Student: The target is the beta-lactamase repressor BlaI from Clostridium.

Target sequence: MEKEYSISESEWEVMKVLWKNPNRTMSFIVEQLEGRGWSYSTIKTLVKRLTDKEFVVADKSQGKNFLYKCAVKEQECKINETKNFLAKVFDNSLSMFVSTLVKESNLSKKEKEELMNIINKMEEDD

Starting minibinder: SIEEAKRLHRFVERLIERLEEFLRKMEKRKKGESEEEKELRKKAENILRKLKHRRDNLSDVIEEAQ

Folding the sequences together gives this model.
């Protein structure tokens, strides 16, 4: 089953904590990310987003605390996330525009507008 | 797979080189930069950063497999 590998830089930091330390509480994750200056609320939101995307699994067994772990392996995640990013870069219009960019020393007004539109689409995915 | 990571790494590196070349050409232009060109340069720099992050991730995958 195909999984969309769209993971923000902040979400990536949460994943790194859980790859090194599986089956940990929210308190543990917050403690590990203390140096980043993120609020508890921010980290909770990141974990929820990762759980909703199925990159993280919350264990709701009969204990009173939820335990979190990554549902995907780190190396596979790195490969697949790169593929997802590149697929966005390589839709036909962006590929053609990047090729044109490299070949031209002076861009026409039309070409600059096209490049800007394509780049704006990529930034919106963040 | 390790082979997939190596293929992706080469491809990402190529994109990085092309974007860096573009940015160098923009800095060398004698004419003043238009507002549109400035915006394009800033966005290209942002994409370059994102590509470099993925290159580093792929390098890690390759190094751990070797």
């Amino acid at each position: 089953m195909e999984k969309e590998y769209s993971i923000s830089e902040s979400e990536w930091e949460v994943m790194k904590v859980l790859w090194k330390n599986p089956n940990r509480t929210m308190s543990f994750i917050v403690e590990q990310l203390e140096g980043r200056g993120w609020s508890y609320s921010t980290i909770k939101t990141l974990v929820k987003r990762l759980t909703d995307k199925e990159f993280v699994v919350a264990d709701k067994s009969q204990g009173k605390n939820f335990l979190y772990k990554c549902a995907v392996k780190e190396q596979e995640c790195k490969i697949n996330e790169t593929k997802n990013f590149l697929a966005k870069v390589f839709d036909n219009s962006l590929s053609m525009f990047v090729s044109t960019l490299v070949k031209e020393s002076n861009l026409s007004k039309k070409e600059k507008e096209e490049l800007m539109n394509i780049i704006n689409k990529m930034e919106e995915d963040d | 797979s390790i082979e997939e990571a190596k293929r992706l790494h080469r491809f990402v590196e190529r994109l990085i080189e092309r974007l860096e070349e573009f940015l160098r050409k923009m800095e060398k232009r004698k004419k003043g930069e238009s507002e549109e060109e400035k915006e394009l340069r800033k966005k290209a720099e942002n994409i370059l950063r994102k590509l470099k992050h993925r290159r580093d991730n792929l390098s890690d995958v390759i190094e751990e497999a070797q």

All structures and outcomes here are computed predictions, not measurements.

The first trial is H53F, where binder His53 only grazes target Trp12. Does it do anything to predicted binding?

Tutor: Yes, it strengthens it, and this design becomes the baseline, the one to build on. Phe53 packs against Trp12, probably because a nonpolar ring suits the indole better than histidine does.

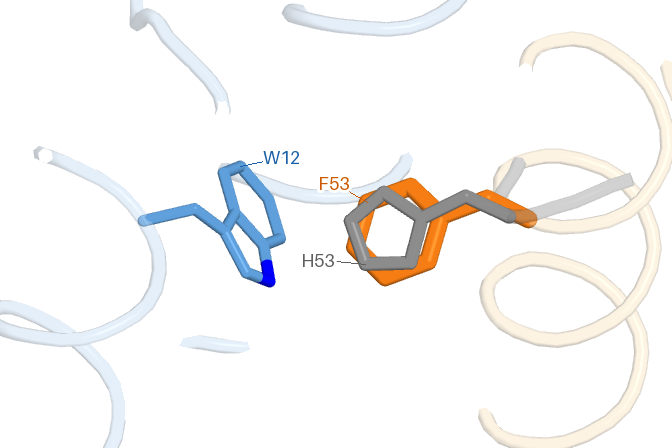
H53F beside target Trp12, with the old side chain gray, the new one orange and target residues blue. Only one of the repeated predictions is pictured each time, with dashes for its possible hydrogen bonds; only those that persist from model to model count as bonds in the text.

Student: Binder Leu40 rests on target Leu115 and Met116, while binder Ala65 has no lasting partner. Does L40V+A65N show enhanced predicted affinity?

Tutor: No, comparable, so the baseline stays. Val40 merely brushes target Phe97 and Leu101, and Asn65 hydrogen-bonds to target Gln75. The new bond may offset the lost packing.

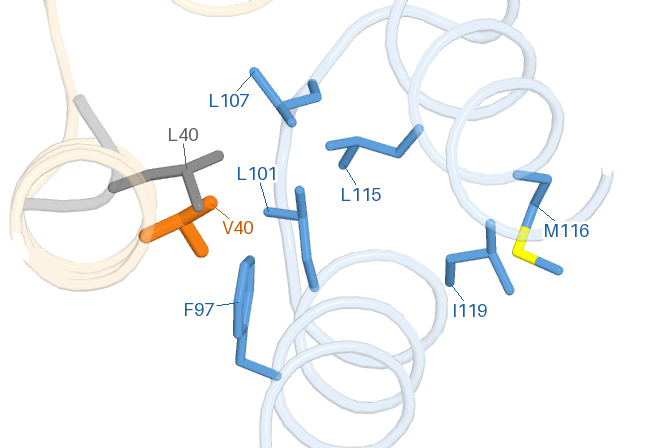
L40V with target Phe97, Leu101, Leu115 and Met116.

Student: Binder Phe11 packs against target Leu86 and Phe90, and binder Lys25 skims target Lys103. How does F11K+K25V stack up against the baseline?

Tutor: Far ahead on predicted binding, and both swaps are kept. The binder shifts its pose: Lys11 forms a salt bridge with target Asp126, and Val25 sits on target Glu114 and Leu115. Binder Arg18 also gains target Met122 and Asp125. A better fit along the target's last helix seems likely, though neither swap can be credited alone.

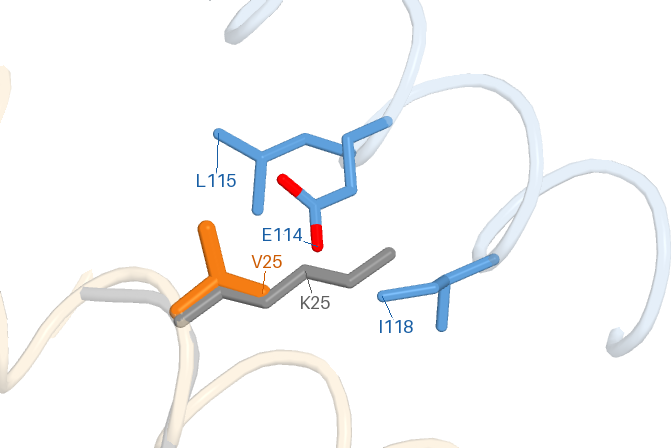
K25V with target Glu114, Leu115 and Ile118, the old binder overlaid on the new pose.

Student: Binder Glu37 touches target Leu107 and the like-charged Glu104, and hydrogen-bonds to target Asn106. Binder Lys50 lies on target Phe85. Would E37I+K50G bind any differently?

Tutor: Essentially no differently in the prediction, so neither is kept. Ile37 packs against Glu104, and Gly50 hardly reaches Phe85. Relief from charge repulsion may balance the lost contacts.

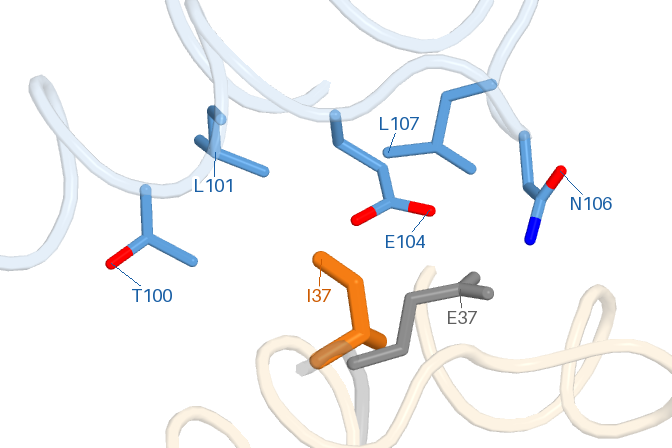
E37I with target Glu104, Asn106 and Leu107.

Student: E33Y+E37N replaces that same Glu37, plus binder Glu33, a loop residue grazing target Asn106. Is binding enhanced?

Tutor: No, predicted binding is diminished, and the baseline stands. Tyr33 finds no stable partner, and Asn37 only skims target Ser105 and Asn106. Binder Arg18 loses its salt bridge and binder Phe22 some packing, so the cost may spread beyond the swapped positions.

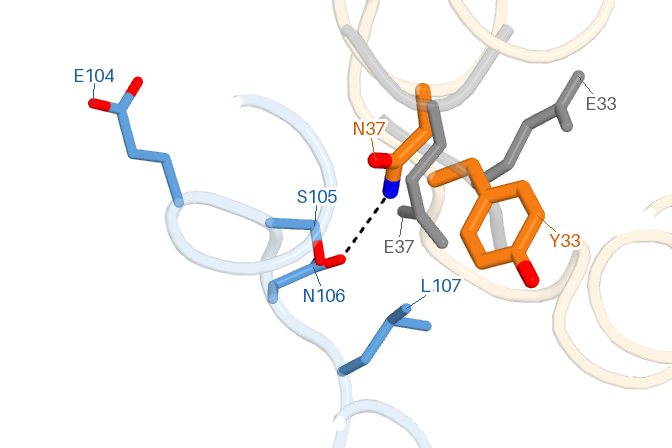
E33Y+E37N with target Glu104, Ser105, Asn106 and Leu107.

Student: Binder Glu21 leans on target Ile118. Binder Arg54 forms a salt bridge with target Glu81 and lies against target Phe85. Does E21R+R54Q do anything to binding?

Tutor: Yes, it is predicted to weaken it greatly, and is dropped. Arg21 scarcely meets Ile118. Gln54 keeps Phe85 and hydrogen-bonds to target Thr82, but the salt bridge goes. Either swap could be responsible.

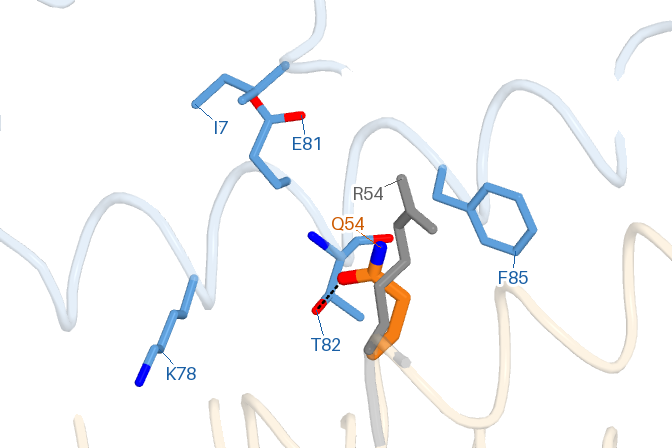
R54Q with target Glu81, Thr82 and Phe85.

Student: E36A+R54H changes Arg54 again, along with binder Glu36, which sits near the like-charged target Glu104. Does it show enhanced affinity?

Tutor: Yes, modelled affinity is enhanced, making this the baseline. Ala36 lightly touches target Thr100 and Glu104. His54 nestles against target Glu81, Thr82 and Phe85, hydrogen-bonding to Thr82. Less repulsion, the ring's fit or both may help, and the old salt bridge appears dispensable here.

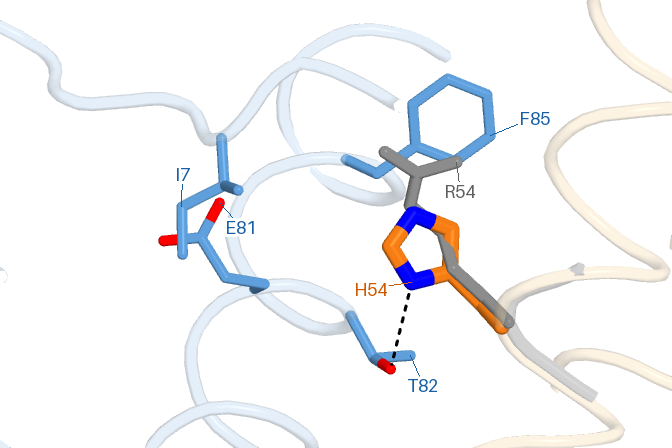
R54H with target Glu81, Thr82 and Phe85.

Student: Binder Phe53 rests on target Trp12, and binder Ala65 now just reaches target Gln75. How does F53E+A65M stack up?

Tutor: Behind the baseline on predicted binding, so it is discarded. Met65 packs against Gln75, but Glu53 has no steady contact. A carboxylate is probably a poor substitute for a ring beside tryptophan.

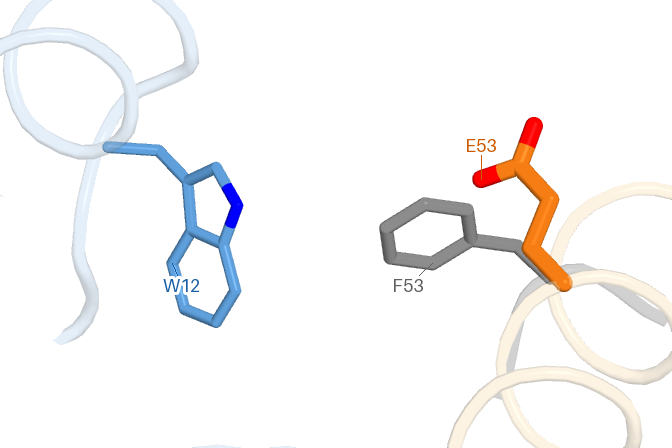
F53E with target Trp12.

Student: Binder Lys11 touches target Leu86 and forms a salt bridge with target Asp126. Would K11R bind any differently?

Tutor: Essentially no differently, by prediction, so lysine stays. Arg11 retains both Leu86 and the salt bridge, suggesting that either long, positive side chain serves.

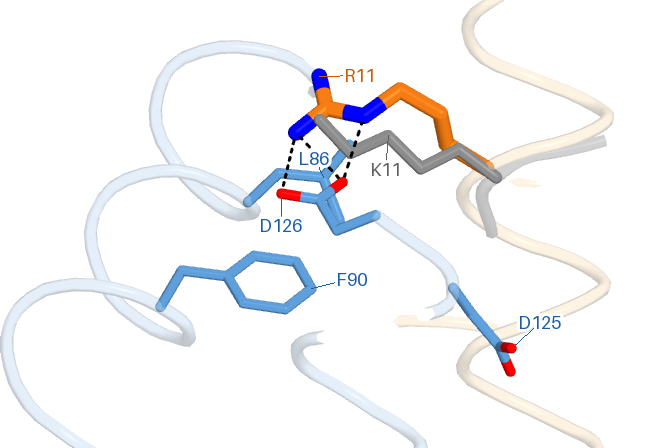
K11R with target Leu86 and Asp126.

Student: Binder Lys50 still lies on target Phe85. Is binding enhanced by K50F?

Tutor: No, computed binding is essentially unaltered, and the swap is left out. Phe50 keeps Phe85 and adds target Tyr5. With glycine also tolerated in a paired swap, this side chain seems to matter little.

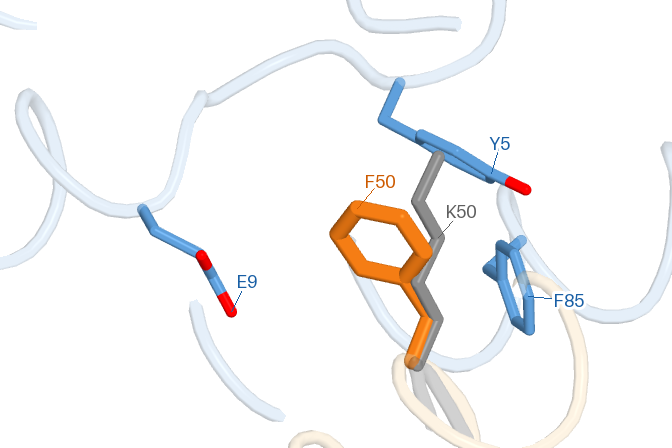
K50F with target Tyr5, Glu9 and Phe85.

Student: Binder Arg29 touches target Leu107, hydrogen-bonds to the backbone of target Asn106 and forms a salt bridge with target Glu111. Binder Glu37 lies against target Glu104 and Leu107. Does R29V+E37I do anything to binding?

Tutor: Not really, it is predicted to be neutral, and the baseline holds. Val29 still packs against Leu107 and Glu111, and Ile37 against Glu104 and Leu107. Perhaps packing is enough, or reduced repulsion compensates for the lost polar bonds.

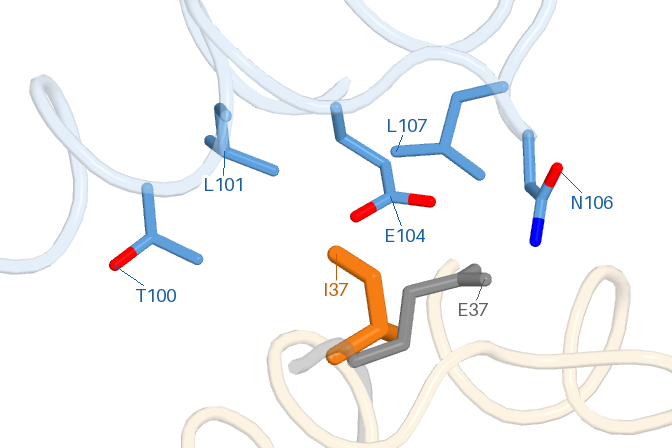
E37I with target Glu104, Asn106 and Leu107.

Student: Binder Arg49 makes a salt bridge with target Glu9. Does R49K show enhanced affinity?

Tutor: No, expected affinity is comparable, and arginine remains. Lys49 hardly reaches Glu9, so that bridge probably contributes little.

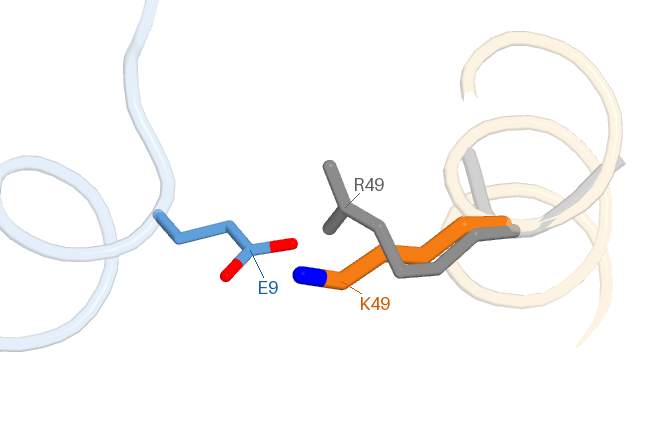
R49K with target Glu9.

Student: Binder Val25 sits on target Glu114 and Leu115. How does V25N stack up against the baseline?

Tutor: Behind it on modelled binding, so valine stays. Asn25 only brushes target Glu114 and Ile118. A polar amide likely cannot replace valine's nonpolar contact with Leu115.

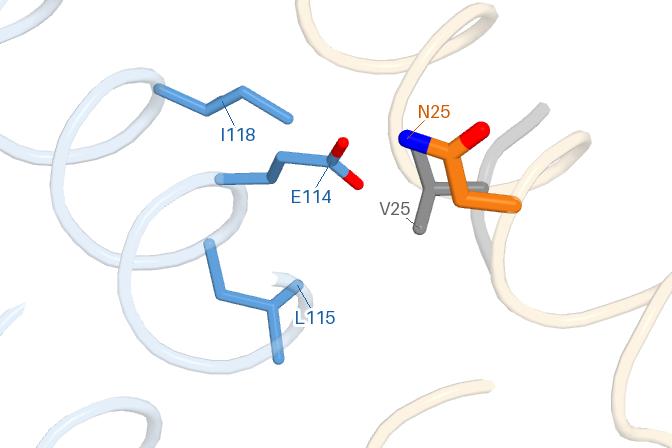
V25N with target Glu114, Leu115 and Ile118.

Student: Binder Glu4 touches target Ile79 and forms a salt bridge with target Lys83, while binder Phe53 meets target Trp12. Would E4D+F53D bind any differently?

Tutor: Yes, more weakly in the prediction, so it is set aside. The shorter Asp4 keeps the bridge but loses Ile79, and Asp53 lets go of Trp12. Both trials with an acid at 53 point to the ring's value, though neither isolates it.

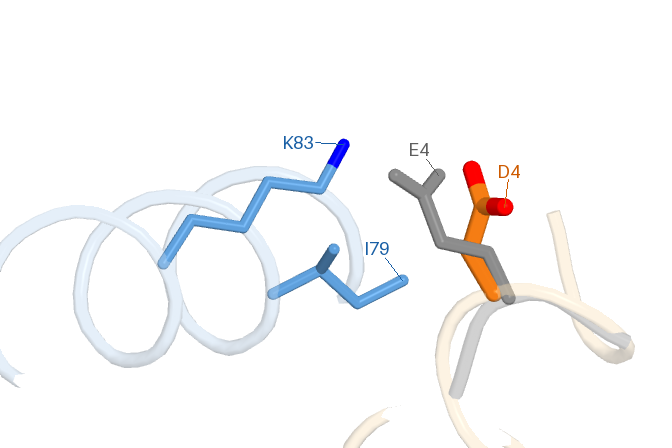
E4D with target Ile79 and Lys83.

Student: Binder Met26 packs against target Leu115. Is binding enhanced by M26Q?

Tutor: No, predicted binding is sharply diminished, and methionine stays. Gln26 only grazes Leu115, and binder Phe22 loses target Ile119. Glutamine is similar in size, so its polarity is the likely problem: an amide is costly to take out of water without a hydrogen-bonding partner.

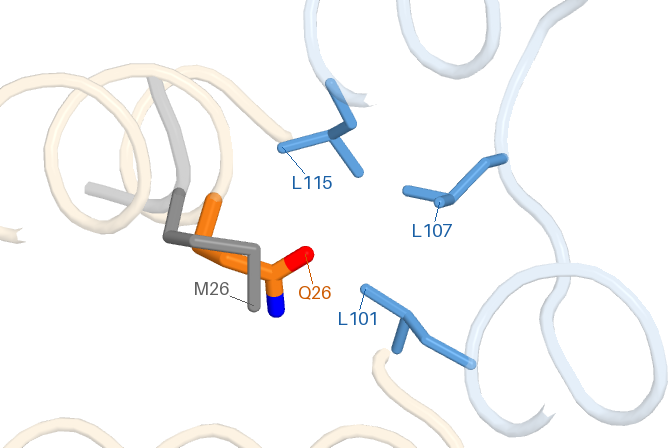
M26Q with target Leu101, Leu107 and Leu115.

Student: Binder Glu64 hydrogen-bonds to target Gln75. Does E64D do anything to binding?

Tutor: Not really, the prediction is neutral and the baseline is unchanged. The shorter Asp64 scarcely reaches Gln75, suggesting that this bond near the binder's end is expendable.

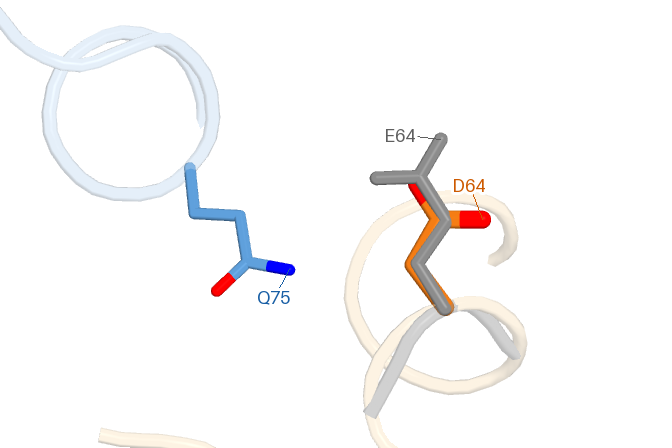
E64D with target Gln75.

Student: Binder Leu19 rests on target Met122, and binder Leu40 on target Phe97, Thr100 and Leu101. Does L19P+L40H show enhanced affinity?

Tutor: No, computed affinity is greatly diminished, and neither swap is kept. Pro19 meets target Leu94 instead, His40 retains only Leu101, and binder Lys11 loses its salt bridge. Proline may distort the first helix, and histidine may be too polar for its patch, but their effects cannot be separated.

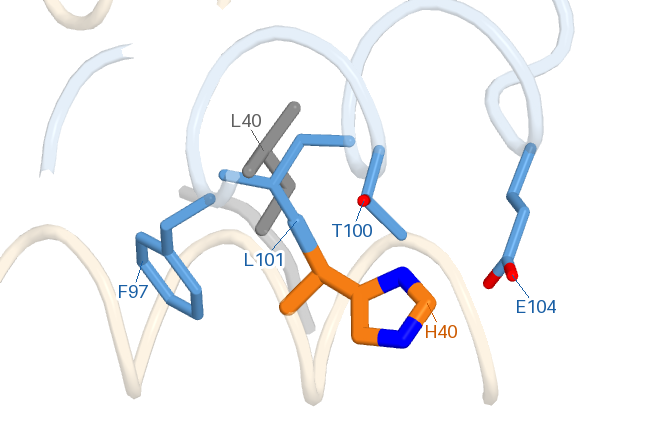
L40H with target Phe97, Thr100 and Leu101.

Student: Which design is best overall?

Tutor: The one carrying F11K+K25V+E36A+H53F+R54H. It is predicted to bind far better than the start, with a confidently modelled interface.

Final sequence: SIEEAKRLHRKVERLIERLEEFLRVMEKRKKGESEAEKELRKKAENILRKLKFHRDNLSDVIEEAQ

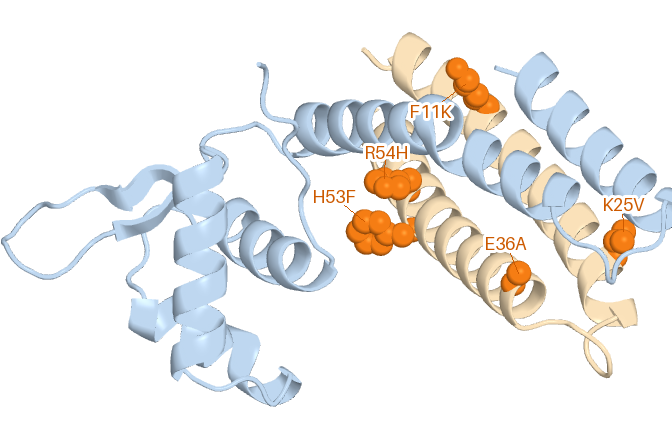
The final complex, with the target pale blue, the binder pale orange and side chains that differ from the start as orange spheres.

Student: What does this target want from a binder?

Tutor: The predictions favor a nonpolar face on the binder's first helix, laid along target Leu115, Ile118, Ile119 and Met122. Single swaps make the clearest case for binder Met26 and Val25, with binder Leu15, Leu19 and Phe22 extending that surface. Binder position 11 suits lysine or arginine, pairing with target Asp126.

On the second helix, they favor phenylalanine at 53 against target Trp12. Binder His54 against target Thr82 and Phe85, and an uncharged Ala36 near target Glu104, are supported only as a pair. Binder positions 49, 50 and 64 look tolerant.

The predictions argue against polar amides at 25 and 26. Less certainly, since the swaps come in pairs, they also disfavor acids at 53, E33Y+E37N, E21R+R54Q, and a mid-helix proline at 19 combined with histidine at 40.